# A minibinder for a Sclerotiniaceae ubiquitin-like domain

A surface that mixes nonpolar patches with charged side chains asks a binder to bury the former without stranding the latter. This site, on a ubiquitin-like domain-containing protein from Sclerotiniaceae, posed that problem across a helix, a strand edge and a charged loop. All structures and binding effects here were computational predictions, with no experimental measurement behind them.

Target sequence: MRSSSRGPETPTPASRESKPEPGTGNDIGANSDKPKTIPIKVVDQQGTEITFKIKRNKPLQKIIDAYCSHKEIRDQKMVRFTFDGDRVQTNDTADSLEMDEEGRIDVFFEQQGGGLDN

Starting 92-residue binder: DDLDDENVTVEDALALAKALADGGGVKEFERLYRALKRLAKRKGDNQVKIAVKVLDVAKNSMDKKGKPDDEAMRFAGKGVVAILEIYLDDDD

Folding the sequences together gives this model.
Amino acid sequence: MRSSSRGPETPTPASRESKPEPGTGNDIGANSDKPKTIPIKVVDQQGTEITFKIKRNKPLQKIIDAYCSHKEIRDQKMVRFTFDGDRVQTNDTADSLEMDEEGRIDVFFEQQGGGLDN
Amino acid sequence: DDLDDENVTVEDALALAKALADGGGVKEFERLYRALKRLAKRKGDNQVKIAVKVLDVAKNSMDKKGKPDDEAMRFAGKGVVAILEIYLDDDD
């Protein structure tokens, strides 16, 4: 006797009452595409550029950490990273900042010397 | 069975970088440096080259001091981890 004849299709909708306008309302998790990777250019005040590729849904903090290590900036309070003039926050991503096909992050040093507040 | 320099992968380098960031010493630093330089020669991707430069900076600092600097090595390791994780995410 065969033991394993189970119908392979099991995409039974969970809607019990089955009234189904199931066409569009089911939210099949249309997250069908992998997040795209975009180039993000980090530019300092001298015009030096470093480009990182990152997925649009990954925290830009990873780029900030990489940049700071490369420049030996151990105290990130010494620098400010901005996109379109707004400071990049810890959980910002290319998606949350609505970057286009590429991004640009500007780096400004907060306190370089002199020691004057402001 | 050890990691052969010619067969080193980005995942292998990431593991070395994590060990360095977690408090590794000069041995981990030198192994990671060698691994990244071979990867940069073989793959040539910009992000791998940036990772090599992170280690270049730390090495130059320690050469000028004439002694190892655990904090510099740990910081460089963290930077390389960030770079390689970005690189590996791009692949899949």

The binder met the target through its helices 3 and 4. Each mutant was built from, and compared with, the best design so far, called the reference.

## Helix 4 and the target helix

In K49R/F75M, binder Lys49 had made no steady contact, while Phe75 had lain against target Cys68, Ser69, Glu72, Ile73 and Arg74, with a backbone hydrogen bond to Ser69. With these substitutions, predicted affinity fell. No reliable complex emerged, and this mutant alone could not separate the two changes.

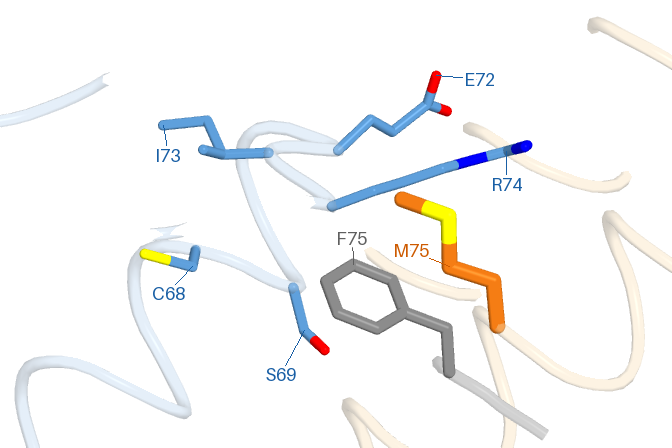
F75M beside target Cys68, Ser69 and Glu72 to Arg74, with the old side chain gray, the new one orange and target residues blue. In every panel, a dashed line is a polar contact in that particular model; the text follows the consensus of the predictions, so the two can differ.

A72L/I86V replaced binder Ala72, which grazed target Arg74, and Ile86, which nestled against target Ile54, Lys62 and Ile63. The pair seemed to diminish predicted affinity. Its placement was uncertain, but valine may have underfilled the nonpolar patch, or leucine crowded the loop.

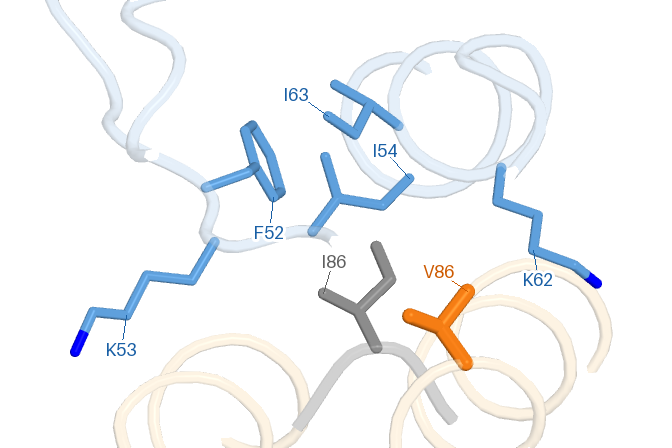
I86V with target Ile54, Lys62 and Ile63.

V54T/A76R/E85R altered binder Val54, which rested on target Ser69 and His70; Ala76, which brushed Ser69; and Glu85, which formed a salt bridge with Lys62. Predicted affinity probably sank below the reference. The model found no convincing arrangement. Putting a positive charge opposite Lys62 was one plausible cost among several.

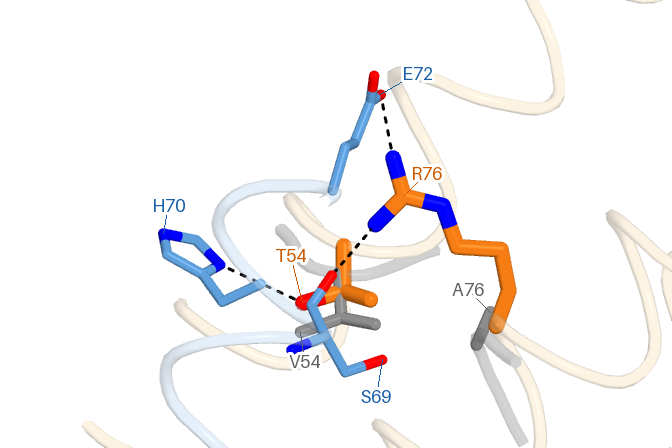
V54T and A76R with target Ser69, His70 and Glu72.

F75M alone replaced the binder ring lying across the end of the target helix. Modelled binding was worse than that of the reference. The complex was again poorly defined, so methionine sufficed for a loss, perhaps because its flexible chain is costly to fix in place.

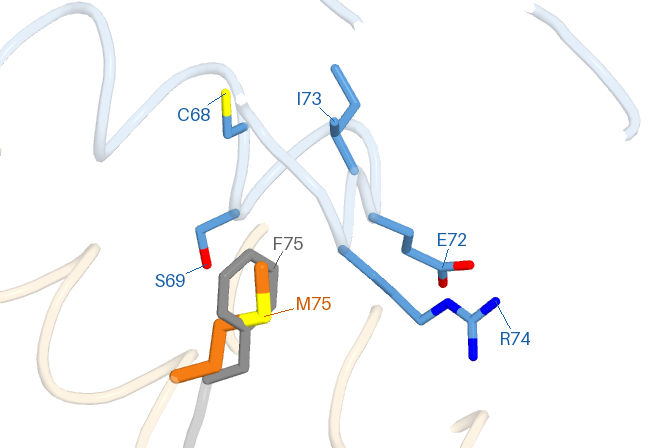
F75M with target Cys68, Ser69 and Glu72 to Arg74.

V57R/F75Y/I83F changed that same ring, along with binder Val57, which touched target Glu72, and Ile83, which touched Ala66. The substitutions were predicted to make the binder bind worse. No dependable geometry resulted. All three added bulk, possibly more than the interface could hold.

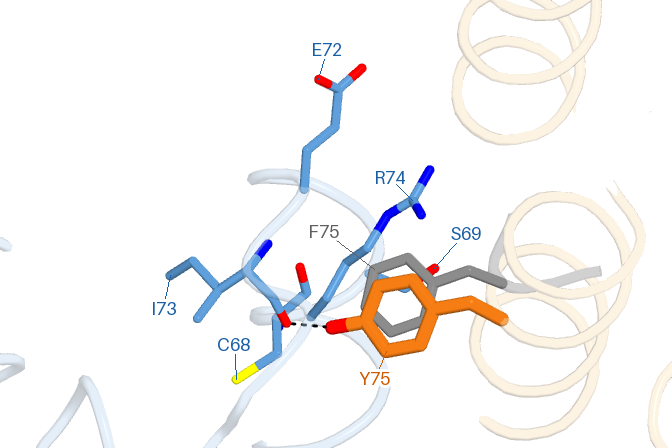
F75Y with target Cys68, Ser69 and Glu72 to Arg74.

I83Y changed only the binder isoleucine facing target Ala66. Weaker binding was computed for it. The mutant had no well-supported placement. Alanine lets a partner helix approach closely, and an aromatic ring may have prevented that approach.

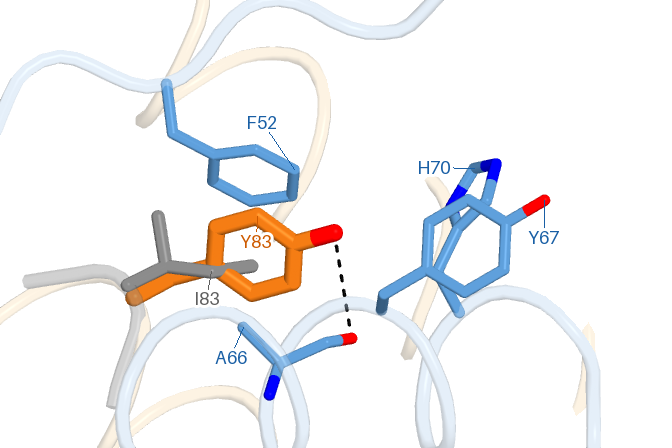
I83Y with target Phe52, Ala66, Tyr67 and His70.

## The charged loop and the strand edge

S61R/A72T replaced binder Ser61 and Ala72, which lightly touched target Glu72 and Arg74, respectively. With this pair, predicted affinity held roughly steady, and the reference was retained. Arg61 formed a salt bridge with Glu72 but also approached the positive Arg74, so attraction and repulsion may have cancelled. Thr72 remained marginal.

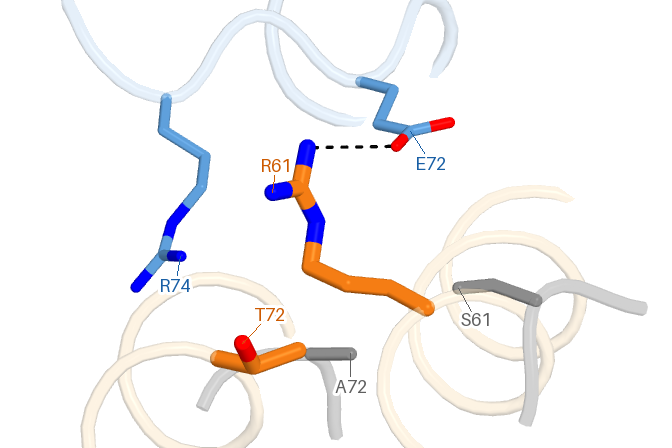
S61R and A72T with target Glu72 and Arg74.

In Q47L/D69W, binder Gln47 had leaned on target Lys53 and hydrogen-bonded to its backbone, while Asp69 had skimmed Arg74. The substitutions seemed to lower modelled affinity. No trustworthy complex was obtained. Leucine's side chain cannot hydrogen-bond to a strand edge, and tryptophan removed a negative charge near Arg74; either could have mattered.

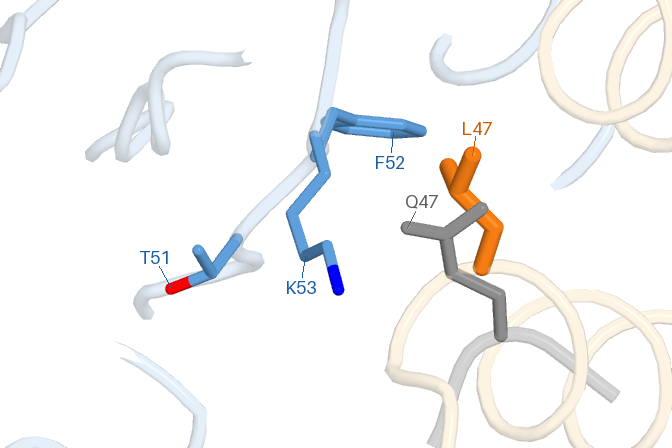
Q47L with target Thr51, Phe52 and Lys53.

I83K/D90R replaced binder Ile83, against target Ala66, and Asp90, which touched and hydrogen-bonded to Thr37. This mutant's predicted affinity probably dropped below the reference. Its position on the target was unresolved. Lys83 may have buried a charge, while Arg90 would have approached a lysine-rich strand.

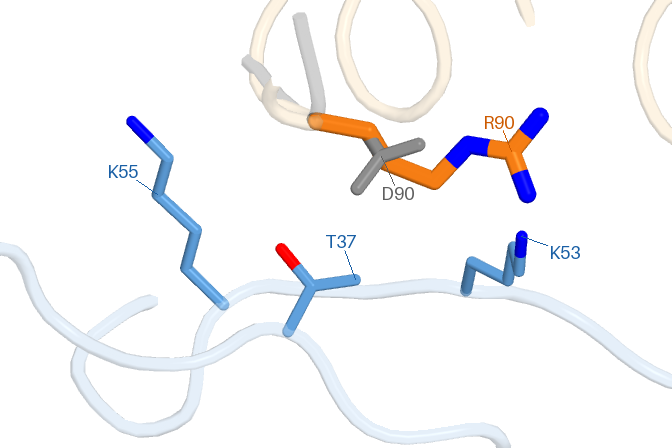
D90R with target Thr37, Lys53 and Lys55, the mutant overlaid on the earlier design's pose.

## The helix face and its flanks

K53Y replaced the binder lysine that lay against target His70. Predicted binding was poorer than that of the reference. The model offered no secure arrangement to explain this, although a rigid ring might fit less readily there than a flexible chain.

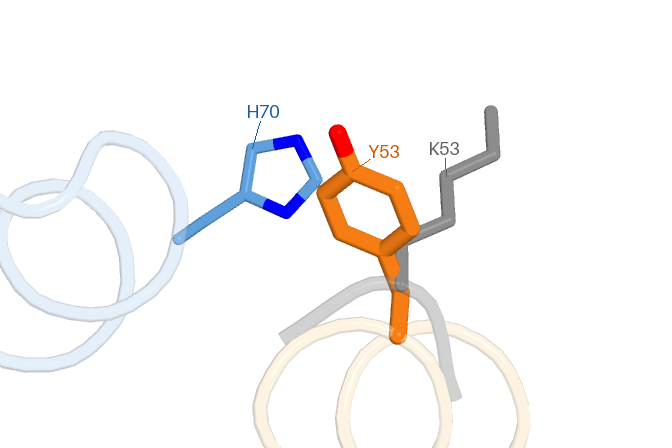
K53Y with target His70.

V54I/F75L changed binder Val54, on target Ser69 and His70, and Phe75, which spanned Cys68, Ser69 and Glu72 to Arg74. Together they were predicted to make the binder bind far better, and this mutant became the reference. Binder Ile54 kept valine's contacts and also reached target Ala66. Leu75 retained the backbone hydrogen bond and its packing on Ser69, Glu72 and Arg74, but left Cys68 and Ile73.

Elsewhere, binder Ser61 gained a hydrogen bond to target Glu72 and Asp69 a salt bridge to Arg74, although Lys65 also came near that arginine. Binder Ala82 lost contact with target Ala66, and Ile86 with Ile63. The two aliphatic side chains may have reseated the helices against the loop, but neither was tested alone.

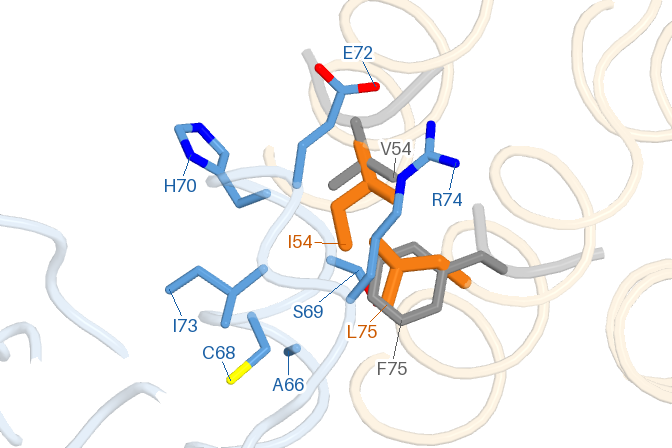
V54I and F75L with target Ala66, Ser69, His70, Glu72 and Arg74.

D90A removed the binder carboxylate that hydrogen-bonded to target Thr37. Tighter binding was computed, and the substitution was carried forward. Ala90 still touched Thr37 without the hydrogen bond. That bond may not have repaid the cost of stripping water from aspartate, and alanine also favors a helix.

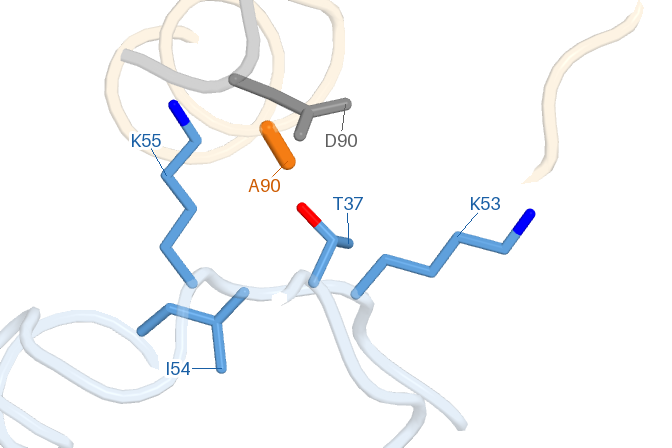
D90A with target Thr37, Lys53, Ile54 and Lys55.

In Q47M/L75P, binder Gln47 had touched target Phe52 and Lys53 and bonded to the latter's backbone. Leu75 had contacted Ser69, Glu72 and Arg74. With these changes, predicted affinity fell steeply. No credible complex remained. Proline lacks a backbone NH and probably distorted helix 4, while methionine gave up glutamine's amide.

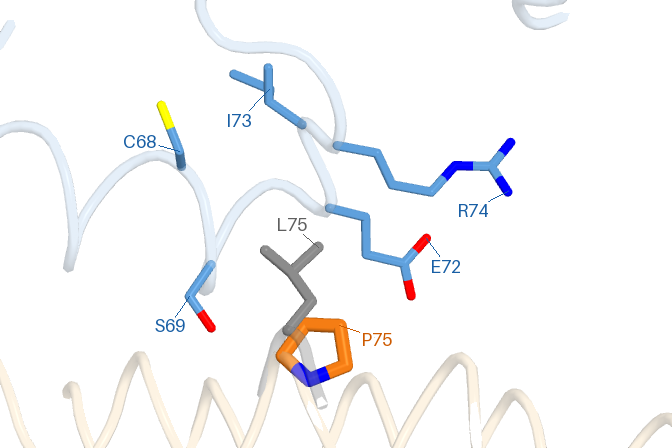
L75P with target Cys68, Ser69 and Glu72 to Arg74.

## The charged rim

E71L/E85W replaced binder Glu71 and Glu85, the salt-bridge partners of target Arg74 and Lys62, respectively. The pair seemed to diminish predicted affinity greatly. Leu71 scarcely reached Arg74, while Trp85 lay against Lys58 and Lys62. Nonpolar contact apparently could not make up for the two lost ion pairs.

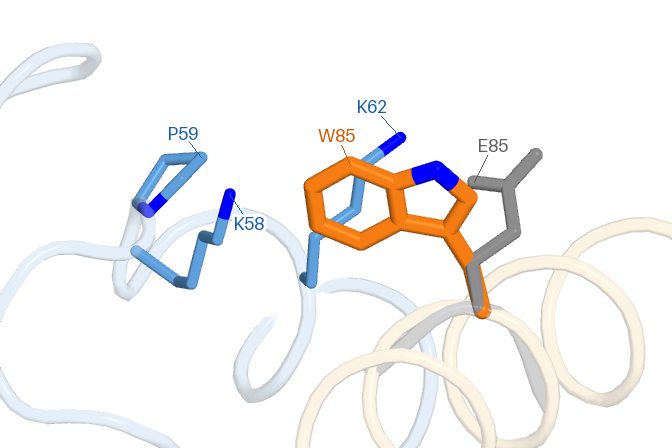
E85W with target Lys58, Pro59 and Lys62, the earlier binder overlaid on the new pose.

D63E/K67R/D92N changed binder Asp63 and Lys67, neither in steady contact with the target, and Asp92, which grazed target Lys55. Predicted affinity probably rose above the reference, and all three substitutions were kept. Glu63 and Arg67 made no lasting contact and Asn92 still only brushed Lys55, so the contacts did not explain the gain.

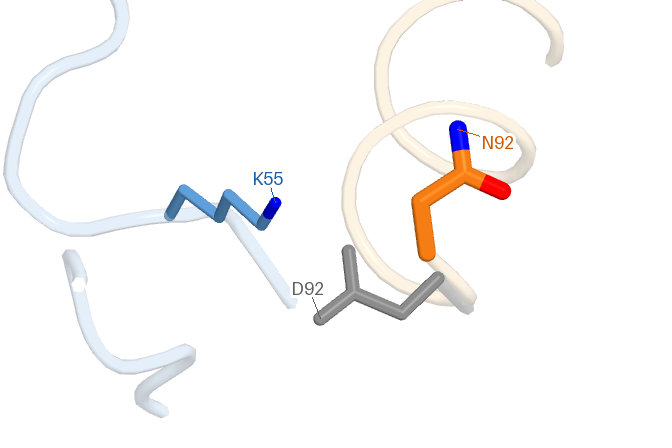
D92N with target Lys55.

S61R/A72T was tried again on this reference, where binder Ser61 hydrogen-bonded to target Glu72 and Ala72 lightly touched Arg74. Modelled binding was far worse than that of the reference. Arg61 lay against both target residues, pairing with Glu72 but bringing its charge near Arg74, to which Thr72 hydrogen-bonded. Binder Ile50 gained contact with target Ile50, and Lys65 moved away from Arg74, but Leu75 lost its packing on Ser69 and Glu72. A pair tolerated earlier may now have displaced a better-seated helix.

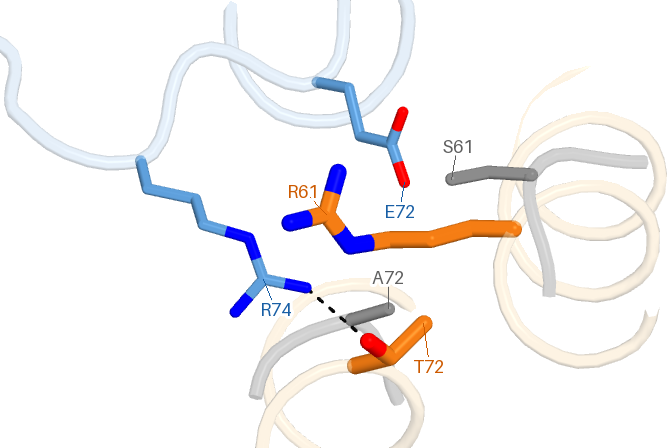
S61R and A72T with target Glu72 and Arg74.

## What the site favored

The best design carried V54I/D63E/K67R/F75L/D90A/D92N. It had a confidently modelled interface and was predicted to bind far better than the starting binder.

Final sequence: DDLDDENVTVEDALALAKALADGGGVKEFERLYRALKRLAKRKGDNQVKIAVKILDVAKNSMEKKGRPDDEAMRLAGKGVVAILEIYLDADN

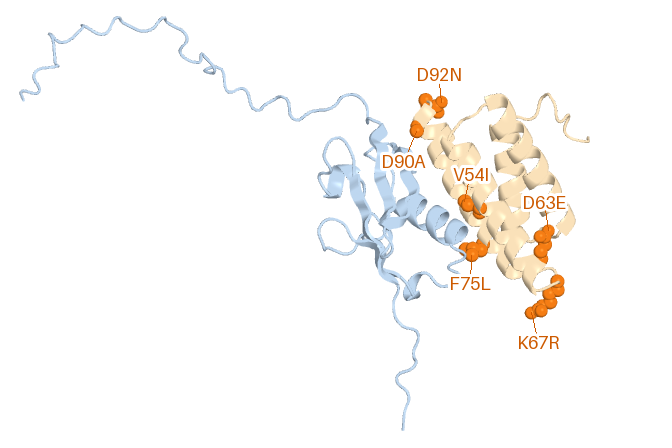
The final complex, with the target pale blue, the binder pale orange and side chains that differ from the start as orange spheres.

The predictions favored medium-sized, branched aliphatic side chains at the center of the interface. Binder Ile54 and Leu75 worked as a pair around target Ser69, with Ile83 against target Phe52 and Ala66, and Ile86 against target Ile54 and Lys62. At binder position 90, a small alanine was preferred beside target Thr37.

Around this core, the favored design used polar partners. Binder Gln47 bonded to the backbone of target Lys53, and Ser61 to Glu72. Acidic residues met the basic rim: binder Asp69 and Glu71 at target Arg74, Glu85 at Lys62, and Asp89 at Lys58.

The predictions argued against tyrosine at binder positions 53 or 83 and methionine at 75. With less certainty, because they came in combinations, they also disfavored proline in helix 4, loss of the rim glutamates, and added positive charge facing the target's lysines or Arg74.